The starting design is an antibody Fv set against the DNA-binding protein Ner of the Mu-like prophage FluMu.

Target sequence: MSVLEKPKKTAEQDWHRADILAELKKNGWSLRSLAKEGQVSYNTLKTVLDKSYPKMERLVANAIGVPPEVIWAGRFAERNKRPTLQHKY

Starting design: VH: QVQLQQSGPRLVRPSQTLSLTCAISGDSVDKSFTWWSWIRQSPSRGLEWLGRTNARSGRPDDYAVSVKSRITVNPDTSRNQFTLQLNSVTPEDTALYYCARTEFTEDRSGTAFDYWGQGTLVTVSS VL: QSALTQPASVSGSPGQSITISCTGTSSDIGRHNLVSWYQQHPDKAPKVLLYEVSKRPSGVSSRFSGSKSGNTASLTISGLQAEDQADYHCSSWAGAYTFVFGGGTKLTVL

Predicted structure:
């Protein structure tokens, strides 16, 4: 069957913040305990739920045991498009 | 420095349970952000990932759909090892079995099996 | 049979470049940049050559490079040497929590 159209899903999306927190809890982590393990503040780590933040994305993904692009497919797609905006100096 | 040393029987009869052990030196089975996998290899199917475990995780371990109903992977922190149990084996389960590690770090997404055991050829035959 | 498709064999002469393909679907290789490559010599365990499509672990020669386009990943070996004669396997993250492998490619150096 052709992958080119007909039925399926059109785009990958980021996991919902509630799903991220649930998965962390299932893996034995809270944001507070994970922040302590990663030697960052709770408030710093918490921003990953609202903002693109590659270092914090890795910490959360490490705790869940998946690559960060599995959790934040939308953020990674955005990062991967338009590197041509660089300006040479 | 990390070494994975496998042990277990090399001949198993159909319908029995295949059990293998992977002993770890130079690392800890309960190290944060580290997952321990079993992978098998046969001439007809090549490499096949079977499942993985993390000693800190409270959720069910991750298993390949093809074996999910028959497989268990268990960490053992007291002996610094992890085990494979594959129930109800058939000749189709004859393969060279490897244990392997993935590690999630600040720079890596844990998608590479960076250390492997030596391999254990298991024959399932009546 | 295997989730990812590789050619069964490839060959090349010392000094040449060769490329090994690994084709999957939009649910694995096409979804993310999470492809790895392994080298396996006879009677040895696989050894990781590349991860996340094109990244090399410390100690892996720069003669090994990787790329991806759509659902196909490629391993390129430049400056082919006799010791490169081995089996090569690709893998990809699949679904939320799983891995899939290709069927393997036997490289012969003539």
């Amino acid at each position: 069957m052709s992958v080119l159209e007909k039925p399926k899903k059109t785009a990958e999306q980021d996991w919902h913040r509630a799903d991220i927190l649930a998965e962390l809890k299932k893996n034995g982590w809270s944001l507070r305990s994970l922040a302590k393990e990663g030697q960052v503040s709770y408030n710093t780590l918490k921003t990953v739920l609202d903002k693109s933040y590659p270092k914090m994305e890795r910490l959360v993904a490490n705790a869940i045991g998946v690559p960060p692009e599995v959790i934040w497919a939308g953020r990674f797609a955005e990062r991967n498009k338009r590197p041509t905006l660089q300006h040479k100096y | 420095q990390v070494q994975l040393q496998q042990s277990g029987p090399r001949l198993v009869r159909p319908s029995q349970t295949l059990s293998l052990t992977c002993a770890i030196s130079g690392d800890s089975v309960d190290k944060s952000f580290t997952w321990w996998s079993w992978i098998r290899q046969s001439p007809s199917r090549g490499l096949e990932w079977l499942g993985r475990t993390n000693a800190r995780s409270g959720r069910p371990d991750d298993y390949a759909v093809s074996v999910k109903s028959r497989i268990t992977v268990n960490p053992d922190t007291s002996r610094n090892q992890f085990t494979l149990q594959l129930n109800s084996v058939t000749p189709e389960d004859t393969a060279l079995y490897y244990c392997a590690r993935t590690e999630f770090t600040e720079d890596r997404s844990g998608t590479a099996f960076d250390y492997w055991g030596q391999g254990t050829l298991v024959t399932v035959s009546s | 049979q295997s989730a990812l498709t590789q050619p069964a064999s490839v060959s090349g002469s010392p000094g040449q470049s060769i490329t090994i393909s690994c084709t999957g679907t939009s649910s694995d290789i096409g979804r993310h940049n999470l492809v790895s490559w392994y080298q396996q010599h006879p009677d040895k365990a696989p050894k990781v050559l590349l991860y996340e499509v094109s990244k090399r672990p410390s100690g892996v020669s720069s003669r090994f490079s990787g790329s991806k386009s759509g659902n196909t990943a490629s391993l390129t070996i430049s400056g082919l040497q006799a010791e490169d004669q081995a089996d090569y396997h690709c893998s990809s993250w699949a679904g939320a929590y799983t891995f899939v492998f290709g069927g393997g490619t036997k490289l012969t150096v003539l």

Residues are numbered sequentially along each chain, not by an antibody convention. All structures and outcomes here come from computation, and none has been measured in the laboratory.

Heavy-chain Phe33 lies against a largely nonpolar patch around target Trp29, Leu34 and Ala63, while CDR-H2 forms hydrogen bonds with target Lys26 and Asn27. Heavy-chain Phe104 and light-chain Leu34 and Trp93 gather around the target loop running from Gly65 to Pro67. Each step alters the best design so far, called the template.

## Step 1: Heavy-chain Phe33

Leucine in place of heavy-chain Phe33, in CDR-H1, is predicted to destabilize the complex. The phenyl ring touches target Trp29, Leu34, Glu37, Leu59, Asn62 and Ala63. A smaller, branched side chain probably cannot cover this patch, although the variant's structure is too uncertain to show it. Phenylalanine stays.

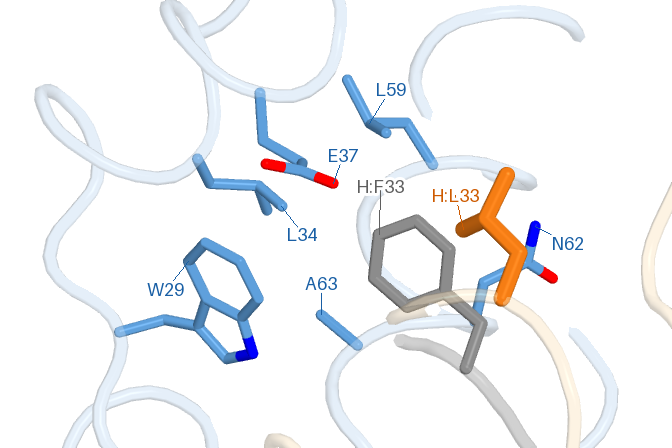
Leucine (orange) in place of heavy-chain Phe33 (gray), with target residues including Trp29, Leu34 and Leu59 in blue. Here and below, any dashes link polar atoms that lie close in one sampled model; the text goes by what most predictions agree on, which may be fewer bonds.

## Step 2: Heavy-chain Trp35, light-chain Trp93

With tyrosine in place of heavy-chain Trp35 and arginine in place of light-chain Trp93, the modelled interaction gets weaker. Tyrosine keeps the contact with target Gly65 and adds a hydrogen bond to the Ile64 backbone. In CDR-L3, tryptophan covers target Val66, Pro67 and Val70, whereas arginine reaches only Pro67. A charged group may suit this nonpolar surface poorly, but the two effects cannot be separated. Neither change is kept.

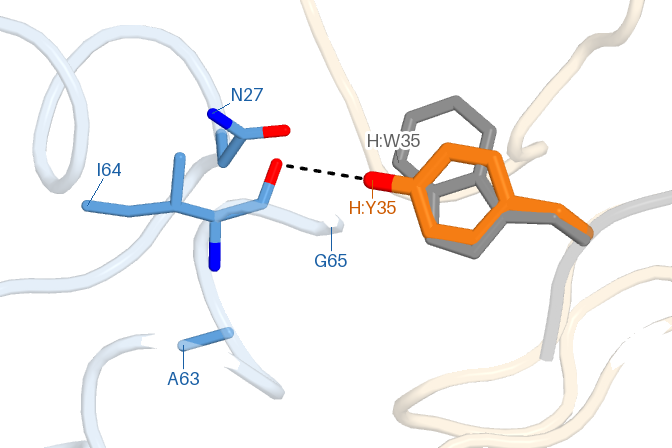
Tyrosine in place of heavy-chain Trp35, with target Ile64 and Gly65.

## Step 3: Heavy-chain Trp35 and Arg56

Histidine in place of heavy-chain Trp35, together with lysine in place of heavy-chain Arg56, improves predicted binding. The old residues rest against target Gly65 and Trp29 respectively, while histidine only grazes Gly65 and lysine only grazes Asn27. Heavy-chain Ser32 also loses its hydrogen bond to target Glu37. These thinner contacts do not explain the gain, and neither change can be credited alone. Both enter the template.

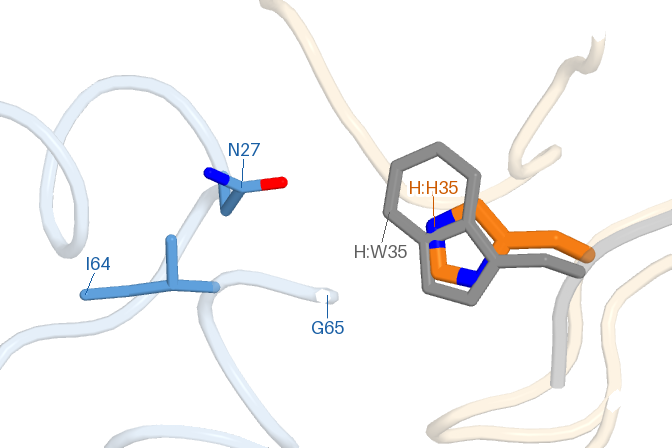
Histidine in place of heavy-chain Trp35, with target Asn27, Ile64 and Gly65.

## Step 4: Heavy-chain Phe33, light-chain Leu34

With tryptophan in place of heavy-chain Phe33 and valine in place of light-chain Leu34, the modelled interface deteriorates sharply. The larger ring gains target Leu59 but gives up Trp29, Leu34 and Ala63, suggesting a poorer fit to the patch. The shorter valine holds target Pro67 but no longer reaches Glu69. Either loss could matter, and the pair is discarded.

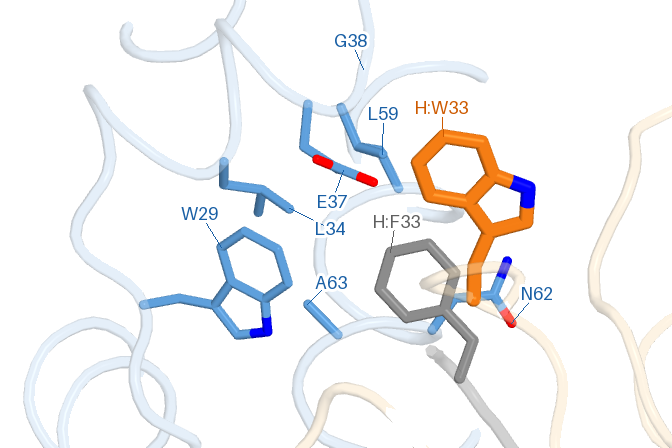
Tryptophan in place of heavy-chain Phe33, with target Trp29, Glu37, Leu59 and Asn62.

## Step 5: Light-chain Tyr97

Valine in place of light-chain Tyr97, in CDR-L3, reduces predicted binding. Tyrosine lays its ring on target Val66 and hydrogen-bonds to Glu23. Valine, short and without a hydroxyl, does neither and touches target Leu4 instead. Hydrogen bonds from CDR-H2 to target Lys26 and Asn27 also drop out, which may add to the cost. Tyrosine remains.

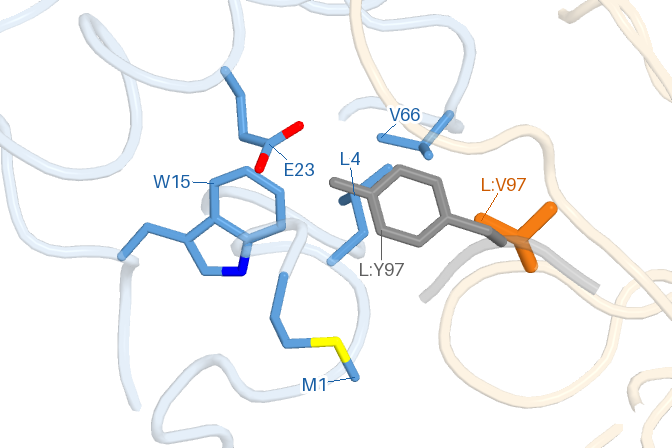
Valine in place of light-chain Tyr97, with target Leu4, Glu23 and Val66.

## Step 6: Heavy-chain Ser32 and Phe104

Isoleucine in place of heavy-chain Ser32 and valine in place of heavy-chain Phe104 give a design far inferior by the score. Isoleucine settles against target Trp29, Glu37 and Leu59, where serine makes little contact. In CDR-H3, valine touches target Arg58 and Asn62 but abandons Gly65, Val66 and Pro67. The binder shifts, and heavy-chain Phe33 leaves target Trp29, Asn62 and Ala63. The new packing apparently cannot make up for disturbing both aromatic sites, and the template stands.

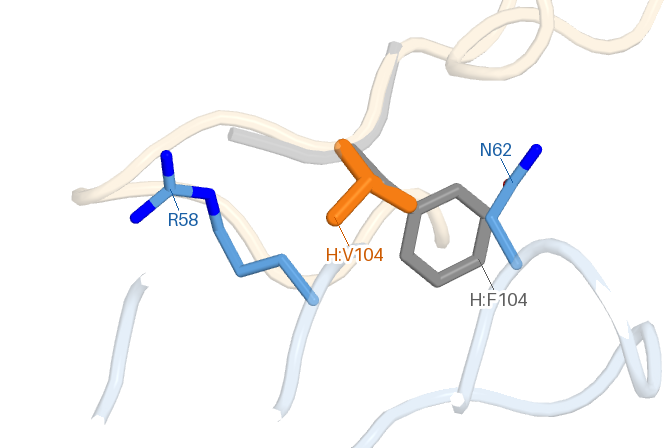
Valine in place of heavy-chain Phe104, with target Arg58 and Asn62 and the old binder overlaid on the new pose.

## Step 7: Heavy-chain Thr111

Isoleucine in place of heavy-chain Thr111, in CDR-H3, is predicted to destabilize the complex greatly. It presses against target Pro67, which threonine only brushes, but nearby heavy-chain Ser109 loses its hydrogen bond to target Arg58. The extra bulk may unsettle the loop, so closer packing at one spot need not help overall. Threonine is retained.

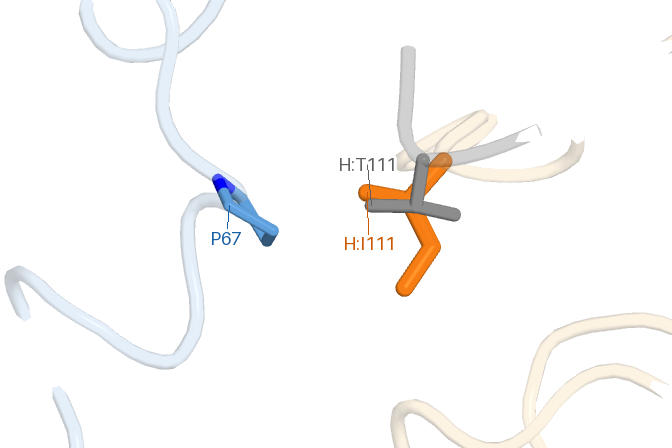
Isoleucine in place of heavy-chain Thr111, with target Pro67.

## Step 8: Heavy-chain Phe104, light-chain Leu34

With asparagine in place of heavy-chain Phe104 and tyrosine in place of light-chain Leu34, the modelled interaction gets weaker. Small, polar asparagine keeps only target Asn62, losing the ring's contacts with Gly65, Val66 and Pro67. Tyrosine preserves leucine's contacts with target Pro67 and Glu69 and adds a hydrogen bond to Glu69. The lost packing plausibly outweighs that bond, and the pair is not adopted.

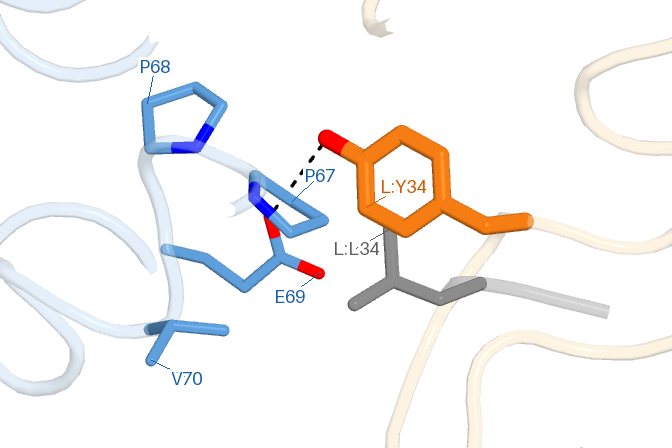
Tyrosine in place of light-chain Leu34, with target Pro67 and Glu69.

## Step 9: Light-chain Arg31

Glycine in place of light-chain Arg31 greatly reduces predicted binding. Neither residue touches the target consistently, but neighbouring light-chain His32 loses its contacts with target Glu69 and Val70. Glycine allows more backbone freedom, so it may act indirectly by loosening CDR-L1. Arginine stays.

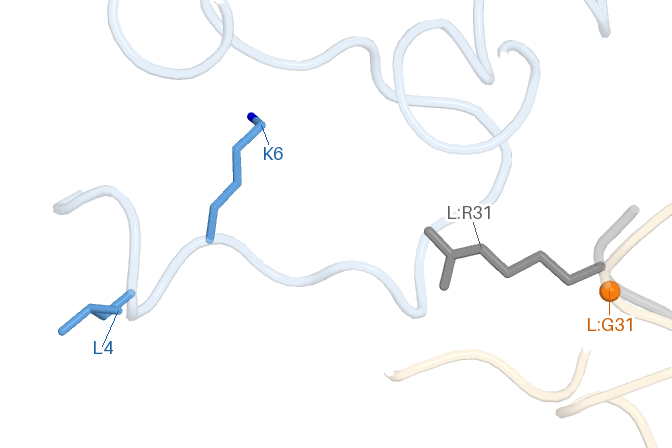
Glycine in place of light-chain Arg31, with target Leu4 and Lys6.

## Step 10: Heavy-chain Ser57

Glutamate in place of heavy-chain Ser57, in CDR-H2, is far inferior by the score. Serine hydrogen-bonds to target Asn27, beside a close approach of the two backbones. A longer, charged side chain may not fit there, though the variant cannot be placed reliably enough to tell. The change is dropped.

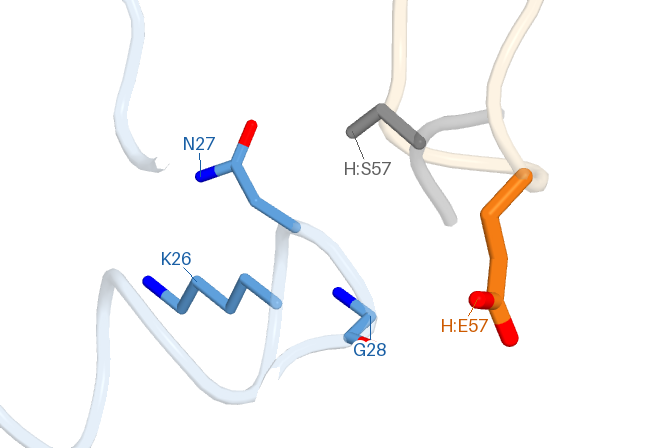
Glutamate in place of heavy-chain Ser57, with target Lys26, Asn27 and Gly28.

## Step 11: Heavy-chain Gly58, light-chain Phe99

Lysine in place of heavy-chain Gly58 and isoleucine in place of light-chain Phe99 leave predicted binding essentially unchanged. Lysine keeps glycine's hydrogen bond to target Lys26, which joins backbone atoms and so needs no particular side chain. Light-chain position 99 has no lasting target contact in either form. Gains and losses elsewhere may cancel, and the template stays as it is.

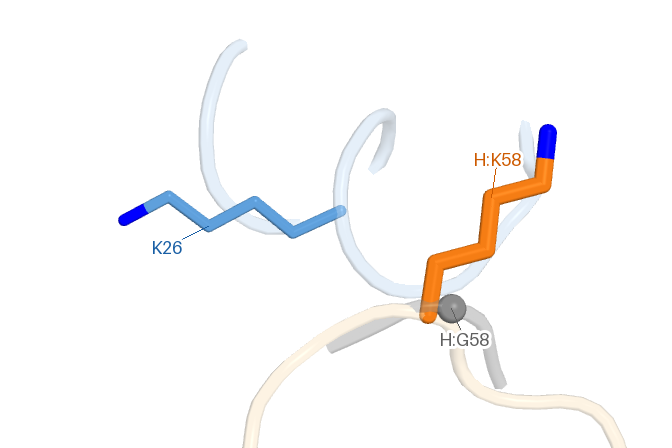
Lysine in place of heavy-chain Gly58, with target Lys26.

## Step 12: Light-chain His32

With arginine in place of light-chain His32, the modelled interaction is about as strong as before. Histidine lies against target Glu69 and Val70, while arginine merely skims them, forming no salt bridge despite the nearby acid. Heavy-chain Arg108 gains a backbone hydrogen bond to target Arg58, perhaps in compensation. Histidine is kept.

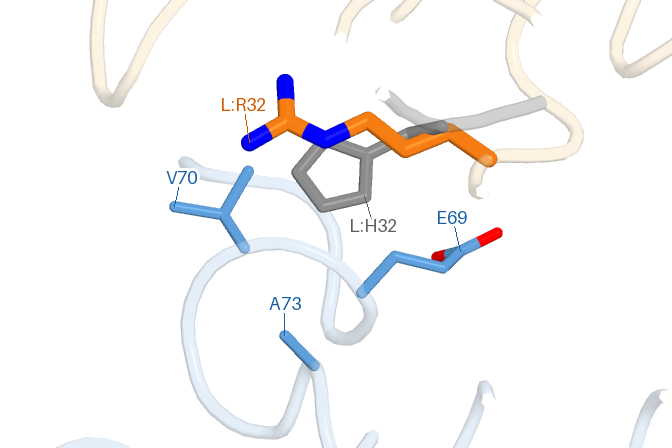
Arginine in place of light-chain His32, with target Glu69, Val70 and Ala73.

## Step 13: Heavy-chain Glu103, light-chain Thr98

Threonine in place of heavy-chain Glu103 and isoleucine in place of light-chain Thr98 make the modelled interface deteriorate markedly. Neither position engages the target steadily before or after, so the contacts offer no explanation. These residues may support their aromatic neighbours, heavy-chain Phe104 and light-chain Tyr97. Both changes are rejected.

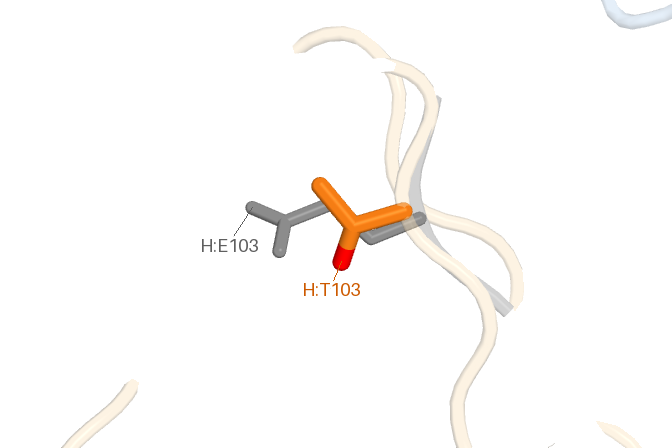
Threonine in place of heavy-chain Glu103, with no target residue near enough to draw.

## Step 14: Heavy-chain Phe33 and Glu106

Leucine in place of heavy-chain Phe33, now with asparagine in place of heavy-chain Glu106, is predicted to destabilize the complex severely. In the template, the ring covers the patch around target Trp29, while the glutamate hardly reaches Arg58 and Asn62. The variant yields no dependable structure. Step 1 makes leucine a likely contributor, but asparagine's share is unknown. Neither is carried forward.

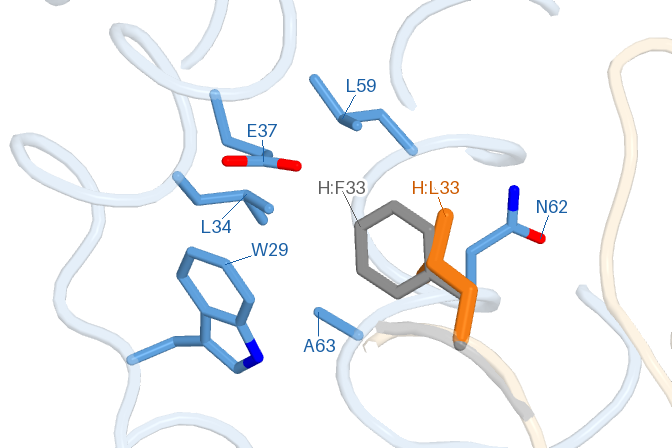
Leucine in place of heavy-chain Phe33, overlaid on the earlier design's pose, with target Trp29, Leu34 and Asn62.

## Step 15: Light-chain Leu34

Tyrosine in place of light-chain Leu34, this time alone, is predicted to stabilize the complex and joins the template. Like leucine, it lies against target Pro67 and Glu69, but it also hydrogen-bonds to Glu69, a likely source of the gain. Heavy-chain Ser32 and Phe33 regain target Glu37 and Leu59 respectively, while light-chain His32 leaves Glu69 and Val70 and heavy-chain Ser57 loses its bond to Asn27. The step 8 variant differs only by asparagine at heavy-chain position 104, which ties that setback to replacing the phenylalanine.

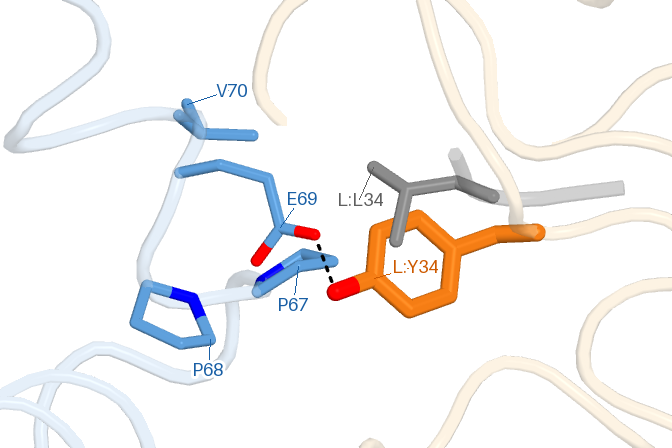
Tyrosine in place of light-chain Leu34, with target Pro67, Pro68, Glu69 and Val70.

## What this target wants

The best design combines heavy-chain His35 and Lys56 with light-chain Tyr34. It is far superior to the start by the score, and its interface is predicted with moderate confidence.

Final design: VH: QVQLQQSGPRLVRPSQTLSLTCAISGDSVDKSFTHWSWIRQSPSRGLEWLGRTNAKSGRPDDYAVSVKSRITVNPDTSRNQFTLQLNSVTPEDTALYYCARTEFTEDRSGTAFDYWGQGTLVTVSS VL: QSALTQPASVSGSPGQSITISCTGTSSDIGRHNYVSWYQQHPDKAPKVLLYEVSKRPSGVSSRFSGSKSGNTASLTISGLQAEDQADYHCSSWAGAYTFVFGGGTKLTVL

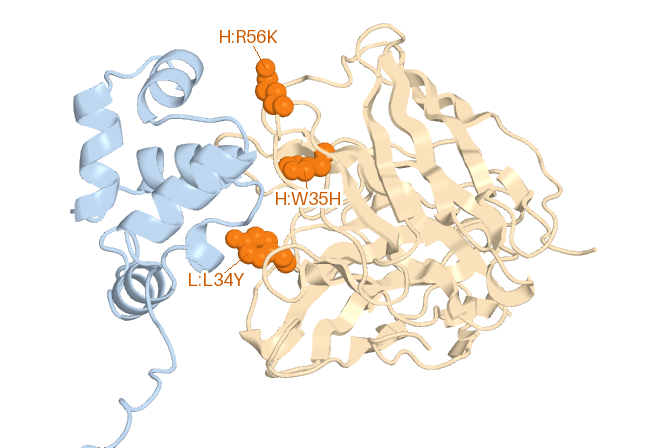
The whole final complex, with the target pale blue, the binder pale orange and side chains that differ from the start as orange spheres.

The predictions favor phenylalanine at heavy-chain position 33, on the patch around target Trp29, and at heavy-chain position 104, over the target's Gly65 to Pro67 loop. On the light chain, they favor Trp93 against that same loop and tyrosines at 34 and 97, which combine packing with hydrogen bonds to target Glu69 and Glu23. Small, polar heavy-chain Ser57 appears to suit the edge at target Lys26 and Asn27. Heavy-chain His35 and Lys56 are favored as a pair, for reasons the contacts leave open.

The predictions argue against shrinking either phenylalanine or light-chain Tyr97, and against glutamate at heavy-chain 57 or isoleucine at heavy-chain 111. Tryptophan at heavy-chain 33 and arginine at light-chain 93 are also suspect, though each appears only alongside another change. Loop residues with no steady target contact, such as light-chain Arg31, deserve care too, since replacing them can sharply reduce predicted binding.